# An antibody Fv against a Hymenobacter DUF4123 protein

The starting design was a 226-residue antibody Fv, its light chain resting against a helical surface of the target and both chains meeting a neighboring loop. The target was a DUF4123 domain-containing protein from Hymenobacter, possibly just one domain of it. Nothing was measured in the lab: every structure and every effect described here was computed.

Target: MSPPVSSDWLTAVPPADCTDVPAPLQELAASLATSSASRRSAVLWLAPPAYTAGPQWATQCLGLLPRHLGREVVATCEAQKTQRVPAAASALLRHILAVHPAAGHAGTWLWGLDALLARLPAPERCSLWDALFNLRQHPPLLLALPHTYREFGPAEPDRWLSADPCRGLVL

Starting design: VH: QVQLQQSGPELVRPGVSVKISCKGSGYTFTDYEMHWVKQSHAESLEWIGVIDPSDGDTNYNQKFKDKATMTVDISSSTAYLELARLTSEDSAIYYCAREERYLLFFDYWGQGTLVTVSS VL: DIVMTQTPKFLLVSAGDKVTITCKASQSLLDFLTWYQQKPGQSPKLLIYYASTRYTGVPDRFTGSGYGTDFTFTISTVQAEDLAVYFCQQALYNPVTFGGGTKVEIK

Predicted structure:
């Protein structure tokens, strides 16, 4: 078993005041922890203050391991001695699925997706989000996007936002 | 050497329950999910469900949720499939198969356990 | 549920012939499509995963291709030991589903 992703970037993050975590986000994270396997993913559209605070909230308040996908992809490319960044939905999904929590975390707060999503053709992005919505048995996975990259998110955001229990938030 | 060794054949009467075992060896049991698959005839494979040995979490095919119960015993590296209230429709070969977590294919299968339900 | 339509259901061929089997999924699988071989009296064995990647030890005569919904499995020069039922499978979505199988017999 490889060690967890290095916590060096986590130790540089200031302590979060957990009263700052919006109540709907606390409820969503708790709901995913008890959901069926195929419903343990959620998407978050975050304004800049929330996007910046998110990793701190995740690790310090929500019991989630924050993982930056862009950094994960770069690390994988360096380990495999390749310059190839994923340009197909299947390759990107394999990276996302490989991101799972280390001991002591109930799930993953996945951020840093936006540039990788932007590289995909629109049909590929649609297929990717379909697979993430119907994710086969995976630990809780919260997928954080900045507001400004809304067009790279699910083509039908209401599918996530109107789910019961809730599978999406705009903050 | 990776091996999935299943329990022997079962001949049972209708209404009885049966519990099939699948012992994994040659690998770290908790690093792989265990799937169960039913084969009623040579050209019919049906997925029953999956169990994650690390936390006991399960996901069942809806068709089998009232028929099948999957459990694991980590200390013996053994997965179990219990089939309840058997009928002739449950006569089949049952396989365990492992998946390295989230790779989305089964790399090793057990040898299969024949269950025959006969009145 | 994802329906996996596999054709043909049966092939009777001579040694040396090319075998082509297709598998069509009811929605996109990207490249997450797997092929298994099940010889008589044996359990299934993994041949190809991610549509085109041969599993370790699988001979070069077995190839796969496809992306999305349409996938093809080929045995370039079939041999006597290739007598088996071949299955496609998707495990991207729950429930995991299999094609109906293709029985290949060698005359």
């Amino acid at each position: 078993m490889s060690p967890p992703v290095s916590s060096d970037w986590l130790t540089a993050v200031p302590p979060a005041d957990c009263t700052d975590v919006p109540a709907p986000l606390q409820e969503l994270a708790a709901s995913l922890a008890t959901s069926s396997a195929s419903r343990r993913s959620a998407v978050l559209w975050l304004a800049p203050p929330a996007y910046t605070a998110g990793p701190q909230w995740a690790t310090q308040c929500l019991g989630l391991l924050p993982r930056h996908l862009g950094r994960e992809v770069v690390a994988t490319c360096e380990a495999q001695k390749t310059q190839r960044v994923p340009a197909a939905a299947s390759a990107l999904l394999r990276h996302i699925l490989a991101v799972h929590p280390a001991a002591g975390h109930a799930g993953t707060w996945l951020w840093g997706l936006d540039a990788l999503l932007a590289r995909l053709p629109a049909p590929e992005r649609c297929s990717l989000w379909d697979a993430l919505f119907n994710l086969r048995q995976h630990p809780p996975l919260l997928l954080a996007l900045p507001h400004t990259y809304r067009e790279f998110g699910p083509a039908e955001p209401d599918r996530w936002l109107s789910a019961d229990p809730c599978r999406g938030l705009v903050l | 050497q990776v091996q999935l060794q299943q329990s022997g054949p079962e001949l049972v009467r209708p209404g009885v329950s049966v519990k099939i075992s699948c012992k994994g060896s040659g690998y770290t049991f908790t690093d792989y999910e265990m799937h169960w698959v039913k084969q009623s005839h040579a050209e019919s494979l049906e997925w029953i469900g999956v169990i994650d040995p690390s936390d006991g979490d399960t996901n069942y095919n809806q068709k089998f949720k009232d028929k099948a119960t999957m459990t694991v015993d980590i200390s013996s590296s053994t997965a179990y499939l219990e089939l309840a209230r058997l009928t002739s429709e449950d006569s089949a070969i049952y396989y365990c198969a492992r998946e390295e977590r989230y790779l989305l294919f089964f790399d090793y299968w057990g040898q299969g356990t024949l269950v025959t339900v006969s009145s | 549920d994802i329906v996996m339509t596999q054709t043909p259901k049966f092939l009777l061929v001579s040694a040396g012939d090319k075998v082509t089997i297709t598998c069509k999924a009811s929605q996109s699988l990207l490249d997450f499509l797997t092929w298994y071989q099940q010889k008589p009296g044996q359990s299934p064995k993994l041949l190809i995963y991610y549509a085109s990647t041969r599993y370790t030890g699988v001979p070069d005569r077995f190839t796969g291709s496809g992306y999305g919904t349409d996938f093809t499995f080929t045995i370039s020069t079939v041999q006597a030991e290739d007598l088996a039922v071949y299955f496609c499978q998707q495990a991207l979505y729950n429930p995991v589903t299999f094609g109906g199988g293709t029985k290949v017999e060698i005359k």

Residues are numbered sequentially along each chain, not by an antibody numbering scheme. Light-chain L30, D31, F32, Y50 and Y67 covered the target's helices around S90, R94 and E124, while CDR-L3 ran from target A131 to R136. Heavy-chain E99 and D57 formed salt bridges with target R136 and R40, respectively, and heavy-chain Y102 lay against target H100, H138 and P139.

Each variant was made from, and compared with, the best design up to that point, called the parent sequence.

## CDR-L3 and CDR-H3

Light-chain L92N replaced a leucine that packed against target A131. The variant was predicted to engage the target far less strongly than the parent sequence did, and was dropped. No reliable pose emerged. An alanine's methyl group offers an amide nothing to hydrogen-bond with, so the site probably favored a nonpolar side chain.

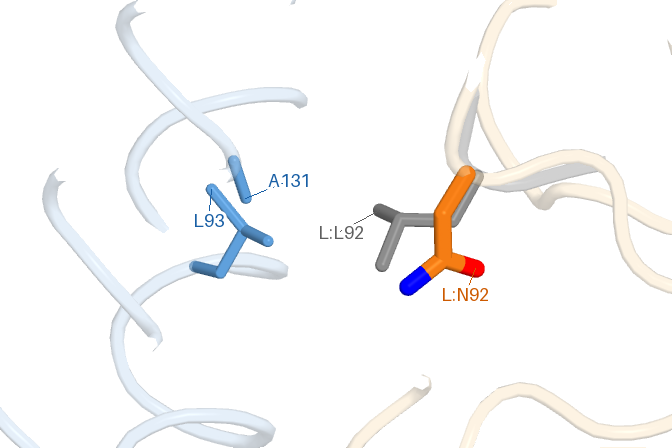
Light-chain L92N overlaid on the parent's pose near target L93 and A131, with the old side chain gray, the new one orange and target residues blue. Throughout, dashed lines are the polar contacts of just the one model drawn; only those that persist from model to model count as bonds in the text.

Heavy-chain E99Y changed the glutamate that paired with target R136. Predicted affinity declined sharply, and the parent sequence stayed. The model could not place this variant with confidence. Tyrosine is neutral and much larger, so it likely cost the arginine its countercharge and may also have crowded it.

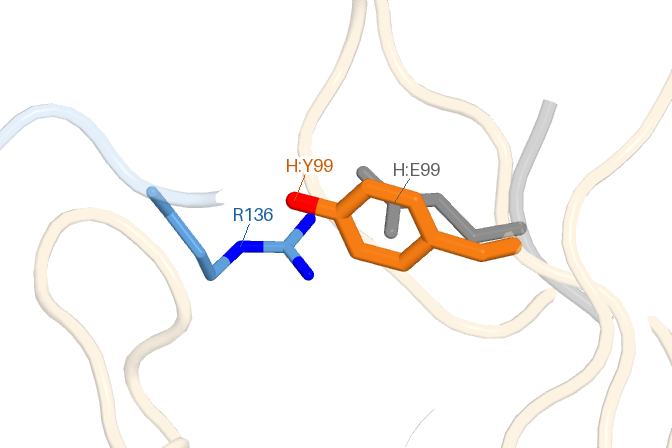
Heavy-chain E99Y overlaid on the parent's pose, beside target R136.

Light-chain V96F enlarged a valine that only grazed target R136. The expected effect was much weaker binding, and the edit was discarded. Again there was no dependable pose. A residue that makes little contact can still sit in a tight space, and a phenyl ring may not have fitted between the antibody loops and the arginine.

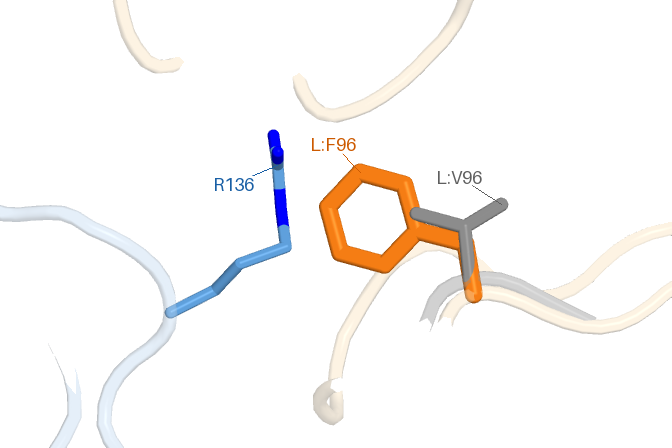
Light-chain V96F overlaid on the parent's pose, beside target R136.

Heavy-chain R101K exchanged one positive side chain for another at a CDR-H3 position with no consistent target contact. This variant was modelled as engaging the target more strongly and became the parent sequence. The lysine made no lasting contact either, so the contacts did not explain the gain.

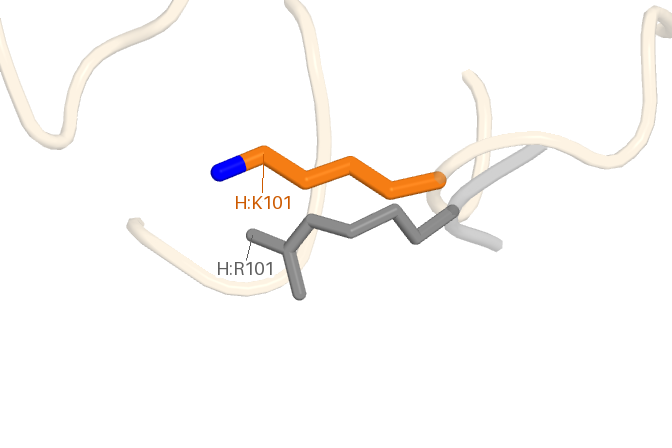
Heavy-chain R101K, with no target residue close enough to be drawn.

Heavy-chain Y102D put a small acid in place of the ring lying against target H100, H138 and P139. Computed affinity fell steeply, and the edit was not kept. The aspartate touched target L97 and hydrogen-bonded to target H100, but the pose shifted and light-chain D31 lost its packing against target S90. A new hydrogen bond apparently could not replace the broad surface a ring offers to histidine and proline.

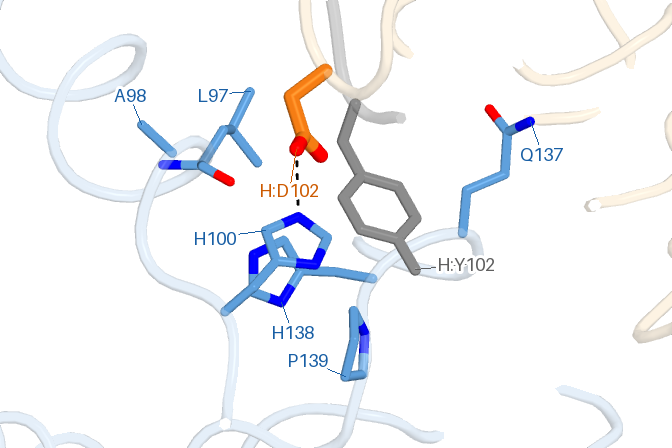
Heavy-chain Y102D among target L97, H100, H138 and P139.

Light-chain Y93F removed the hydroxyl from a tyrosine resting on target A131 and N134. Binding was predicted to be neither stronger nor weaker, so the parent sequence stood. Phenylalanine kept the same packing, suggesting that the hydroxyl contributed little. Nearby, heavy-chain E33 gained a salt bridge to target R136 and light-chain N94 a hydrogen bond to that arginine's backbone, with no evident net benefit.

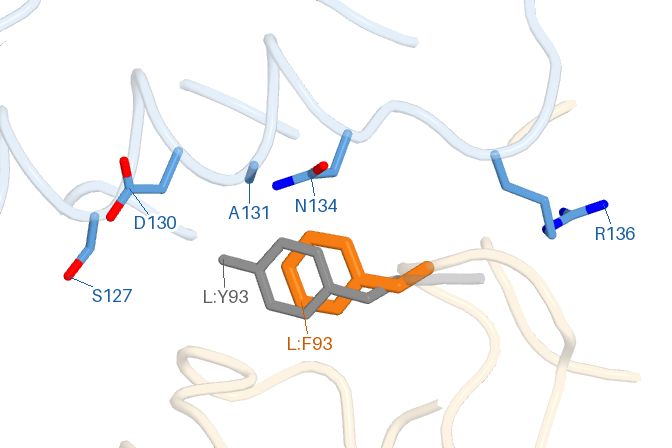
Light-chain Y93F beside target A131, N134 and R136.

## The helical face and its borders

One variant combined heavy-chain Y102P with light-chain D31L+F32W+Y50R. Heavy-chain Y102 had covered target H100, H138 and P139. On the light chain, D31 had packed against and hydrogen-bonded to target S90 while pairing with target R94; F32 had lain on target S90, L93 and R94; and Y50 had leaned on target R94.

The variant was predicted to engage the target far less strongly and was set aside. It yielded no trustworthy pose, and no single edit could be blamed. Removing an acid and adding an arginine beside target R94 could have turned attraction into repulsion, while proline might have distorted CDR-H3.

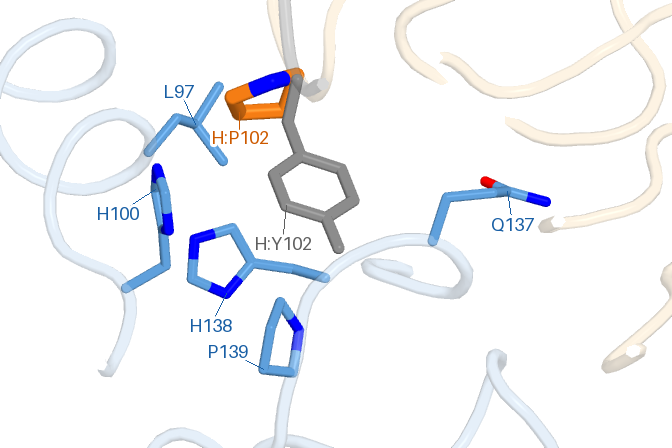
Heavy-chain Y102P overlaid on the parent's pose, near target H100, H138 and P139.

Light-chain F32D, made alone, replaced the ring that covered target S90, L93 and R94. Modelled affinity declined greatly, leaving the parent sequence in place. The complex had no convincing pose. An acid near an arginine can look attractive, but the phenylalanine had probably been shielding the leucine and the arginine's hydrocarbon stem, which a short, charged side chain does poorly.

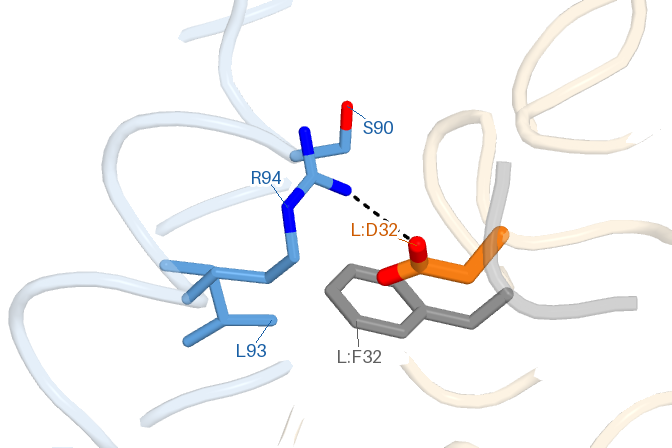
Light-chain F32D beside target S90, L93 and R94.

Light-chain Y93N swapped the ring on target A131 and N134 for a small amide. The predicted effect on binding was about nil, and the edit was not carried forward. Asparagine gave up the packing but hydrogen-bonded to the backbone of target N134, and the salt bridge from heavy-chain E33 to target R136 appeared again. These polar contacts may have offset the lost ring.

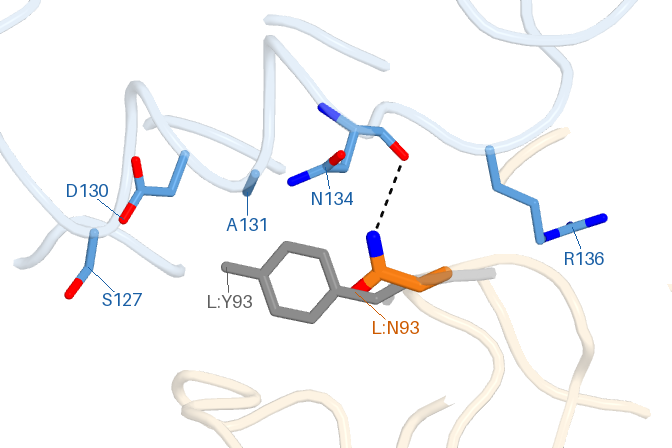
Light-chain Y93N beside target A131, N134 and R136.

## The heavy-chain loops around target Q137

Heavy-chain N59Q lengthened a CDR-H2 amide that just brushed target S38 and Q137. In the prediction, the variant engaged the target about as strongly as the parent sequence, which was retained. Glutamine reached far enough to pack against target Q137, but that contact seemed to add little.

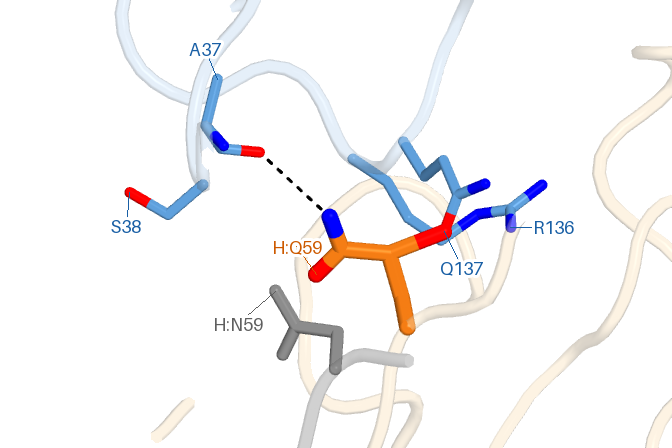
Heavy-chain N59Q near target S38 and Q137.

Heavy-chain E33Y+S54E+D57E+L104Y touched all three heavy-chain CDRs. In the parent sequence, E33 had skimmed target Q137, S54 had made no regular contact, D57 had paired with target R40, and L104 had packed against target L97. Predicted affinity improved, and this variant became the parent sequence.

Heavy-chain Y33 now packed on target Q137, E57 preserved the salt bridge, and E54 made no more contact than the serine had. Heavy-chain Y104 kept target L97, added packing on target R136, and hydrogen-bonded to the backbone of target R136 and Q137. Light-chain F32 also reached target L97. A tyrosine can cover a leucine while its hydroxyl binds an exposed backbone, which makes position 104 a plausible contributor, although none of these edits was tested alone.

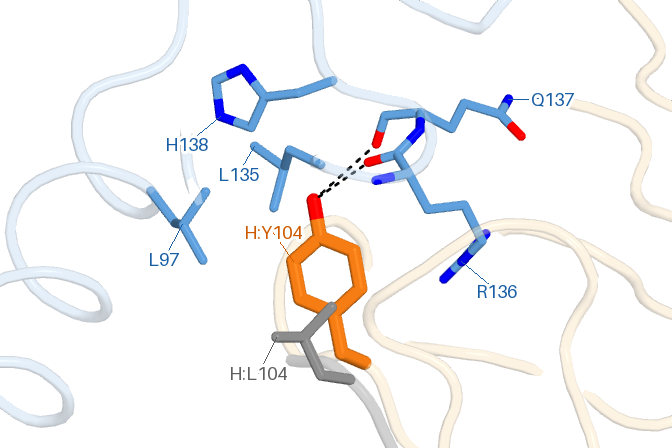
Heavy-chain L104Y among target L97, R136 and Q137.

## The pocket around target R136 and its rim

Light-chain L92E placed an acid at a position whose backbone now hydrogen-bonded to the backbone of target R136. Binding was expected to become far weaker, and the variant was rejected. No credible pose was found. Glutamate could in principle make the same backbone bond, so the likelier problem was a charge beside nonpolar target A131 and L135.

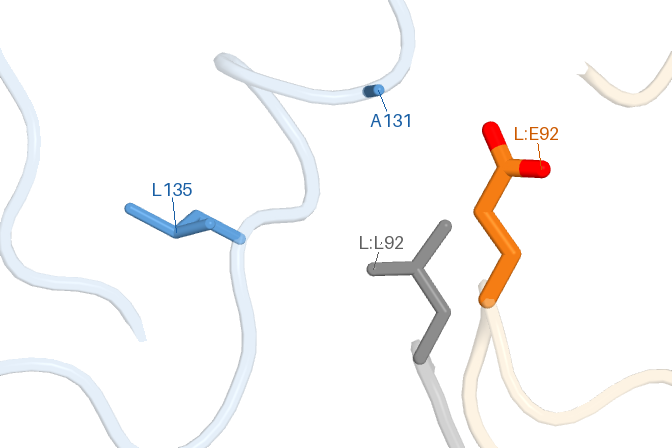
Light-chain L92E beside target A131 and L135.

Heavy-chain Y33R+Y102N+Y104L was paired with light-chain N94S. Heavy-chain Y33 had packed on target Q137, and Y102 on target L97, H100, H138 and P139. Heavy-chain Y104 had covered target L97 and R136 and bonded to the loop's backbone, while light-chain N94 had rested on target R136. The variant was computed to engage the target much less strongly, and none of its edits was kept.

Heavy-chain N102 packed only on target H138, and the other new side chains made just glancing contacts. Target R136 also lost its salt bridge to heavy-chain E99 and its hydrogen bond to the backbone of light-chain A91, though neither had been edited. Together, the changes seemed to loosen the whole hold on the loop; their individual shares were unknown.

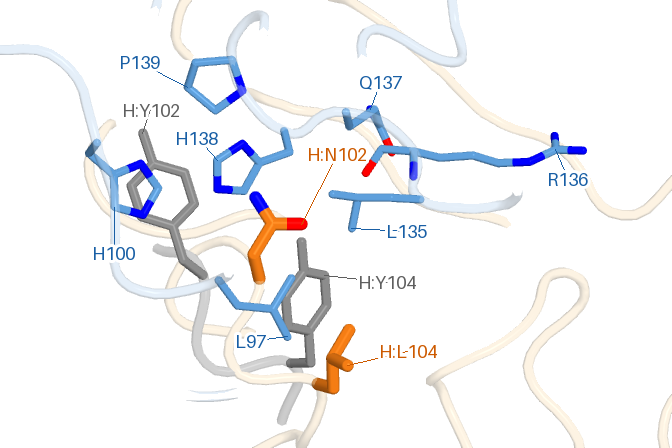
Heavy-chain Y102N+Y104L near target L97, R136, Q137 and H138.

Light-chain L92K brought a positive charge to the position that bonded backbone to backbone with target R136. Predicted affinity dropped heavily, and the parent sequence remained. The pose could not be established. Since an amide, an acid and a base had all fared badly here, the common cause was probably the loss of leucine's nonpolar bulk.

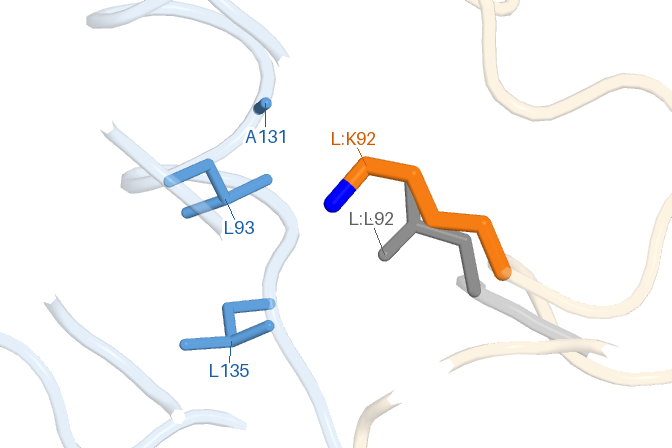
Light-chain L92K beside target L93, A131 and L135.

Heavy-chain D52N neutralized a CDR-H2 aspartate that had no persistent target contact. The modelled effect was binding of about the same strength, and the edit was left behind. Asparagine likewise stayed clear of the target, suggesting that this charge mattered little to the interface.

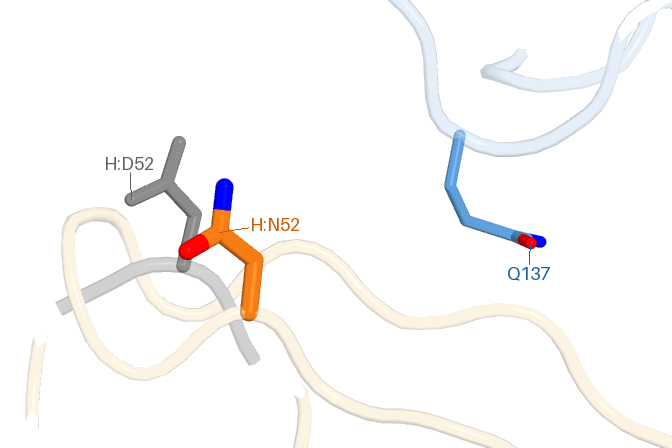
Heavy-chain D52N near target Q137.

Light-chain Y93F was tried again, now with the remodelled heavy chain, where the tyrosine still rested on target A131 and N134. The variant was predicted to engage the target more strongly and became the parent sequence. Phenylalanine packed on the same residues, so the contacts did not account for the gain. The same edit had been neutral earlier, so its value may have depended on the surrounding sequence.

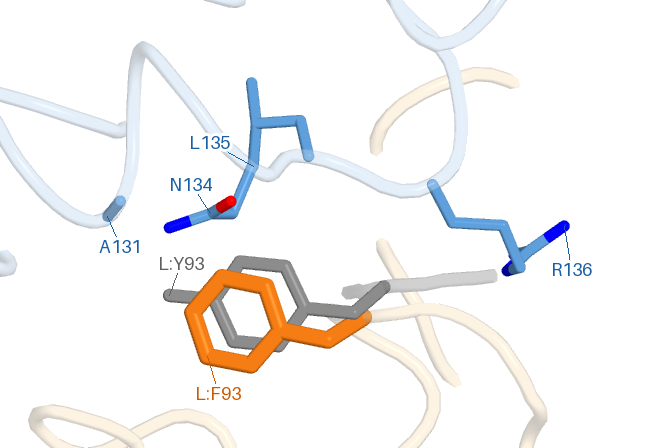
Light-chain Y93F beside target A131, N134 and L135.

Heavy-chain Y104H was combined with light-chain D31N+Y50Q+V96Q. Heavy-chain Y104 had packed on target L97 and bonded to the backbone of target Q137. Light-chain D31 had held target S90 and R94, Y50 had lain against target R94, and V96 had only grazed target R136.

Computed affinity declined severely, and the variant was discarded. It gave no firm pose. Target R94 stood to lose both an acid and an aromatic neighbor, and histidine is too short to reach as far as a tyrosine hydroxyl, but these possible causes could not be separated.

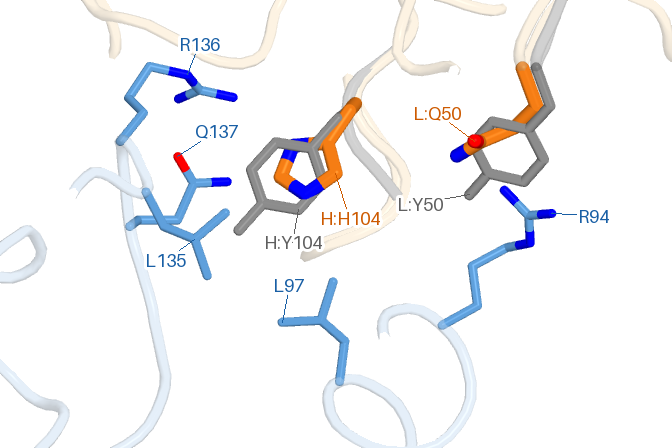
Heavy-chain Y104H and light-chain Y50Q overlaid on the parent's pose, near target R94, L97 and Q137.

## The whole interface

The best design carried heavy-chain E33Y+S54E+D57E+R101K+L104Y and light-chain Y93F. It was predicted to bind far better than the starting design, with a confidently modelled interface.

Final design: VH: QVQLQQSGPELVRPGVSVKISCKGSGYTFTDYYMHWVKQSHAESLEWIGVIDPEDGETNYNQKFKDKATMTVDISSSTAYLELARLTSEDSAIYYCAREEKYLYFFDYWGQGTLVTVSS VL: DIVMTQTPKFLLVSAGDKVTITCKASQSLLDFLTWYQQKPGQSPKLLIYYASTRYTGVPDRFTGSGYGTDFTFTISTVQAEDLAVYFCQQALFNPVTFGGGTKVEIK

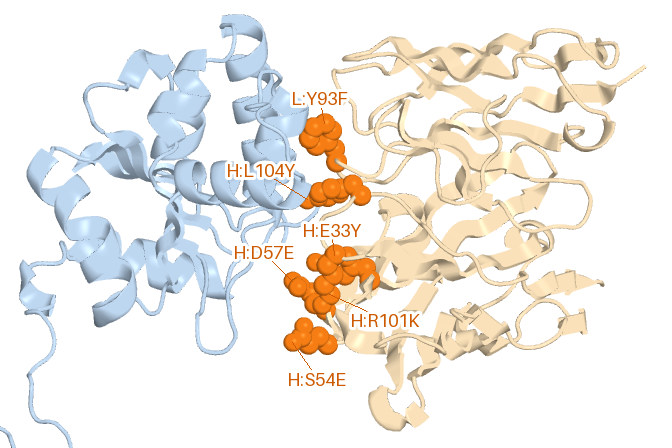
The final complex, with the target pale blue, the binder pale orange and side chains that differ from the start shown as orange spheres.

The predictions favored an acid facing each of the target's contacted arginines: heavy-chain E99 for R136, light-chain D31 for R94, and heavy-chain D57 or E57 for R40. Of these charges, only that of E99 was removed on its own. Target R136 was further held by light-chain N94 and by the backbones of light-chain A91 and L92.

Around those charge pairs, the models favored rings and nonpolar bulk. The clearest cases were light-chain F32 over target L93 and R94, light-chain L92 near target A131 and L135, and heavy-chain Y102 over target H100 and P139. Tyrosines at heavy-chain 33 and 104, against target Q137 and L97, were favored as part of a group. Light-chain 93 accepted a ring or an amide, with phenylalanine preferred in the final background, and heavy-chain 52 and 59 tolerated conservative changes.

The predictions argued against polar or charged side chains at light-chain 92, aspartate in place of the rings at light-chain 32 or heavy-chain 102, a bulky ring at light-chain 96, and giving up the acid at heavy-chain 99.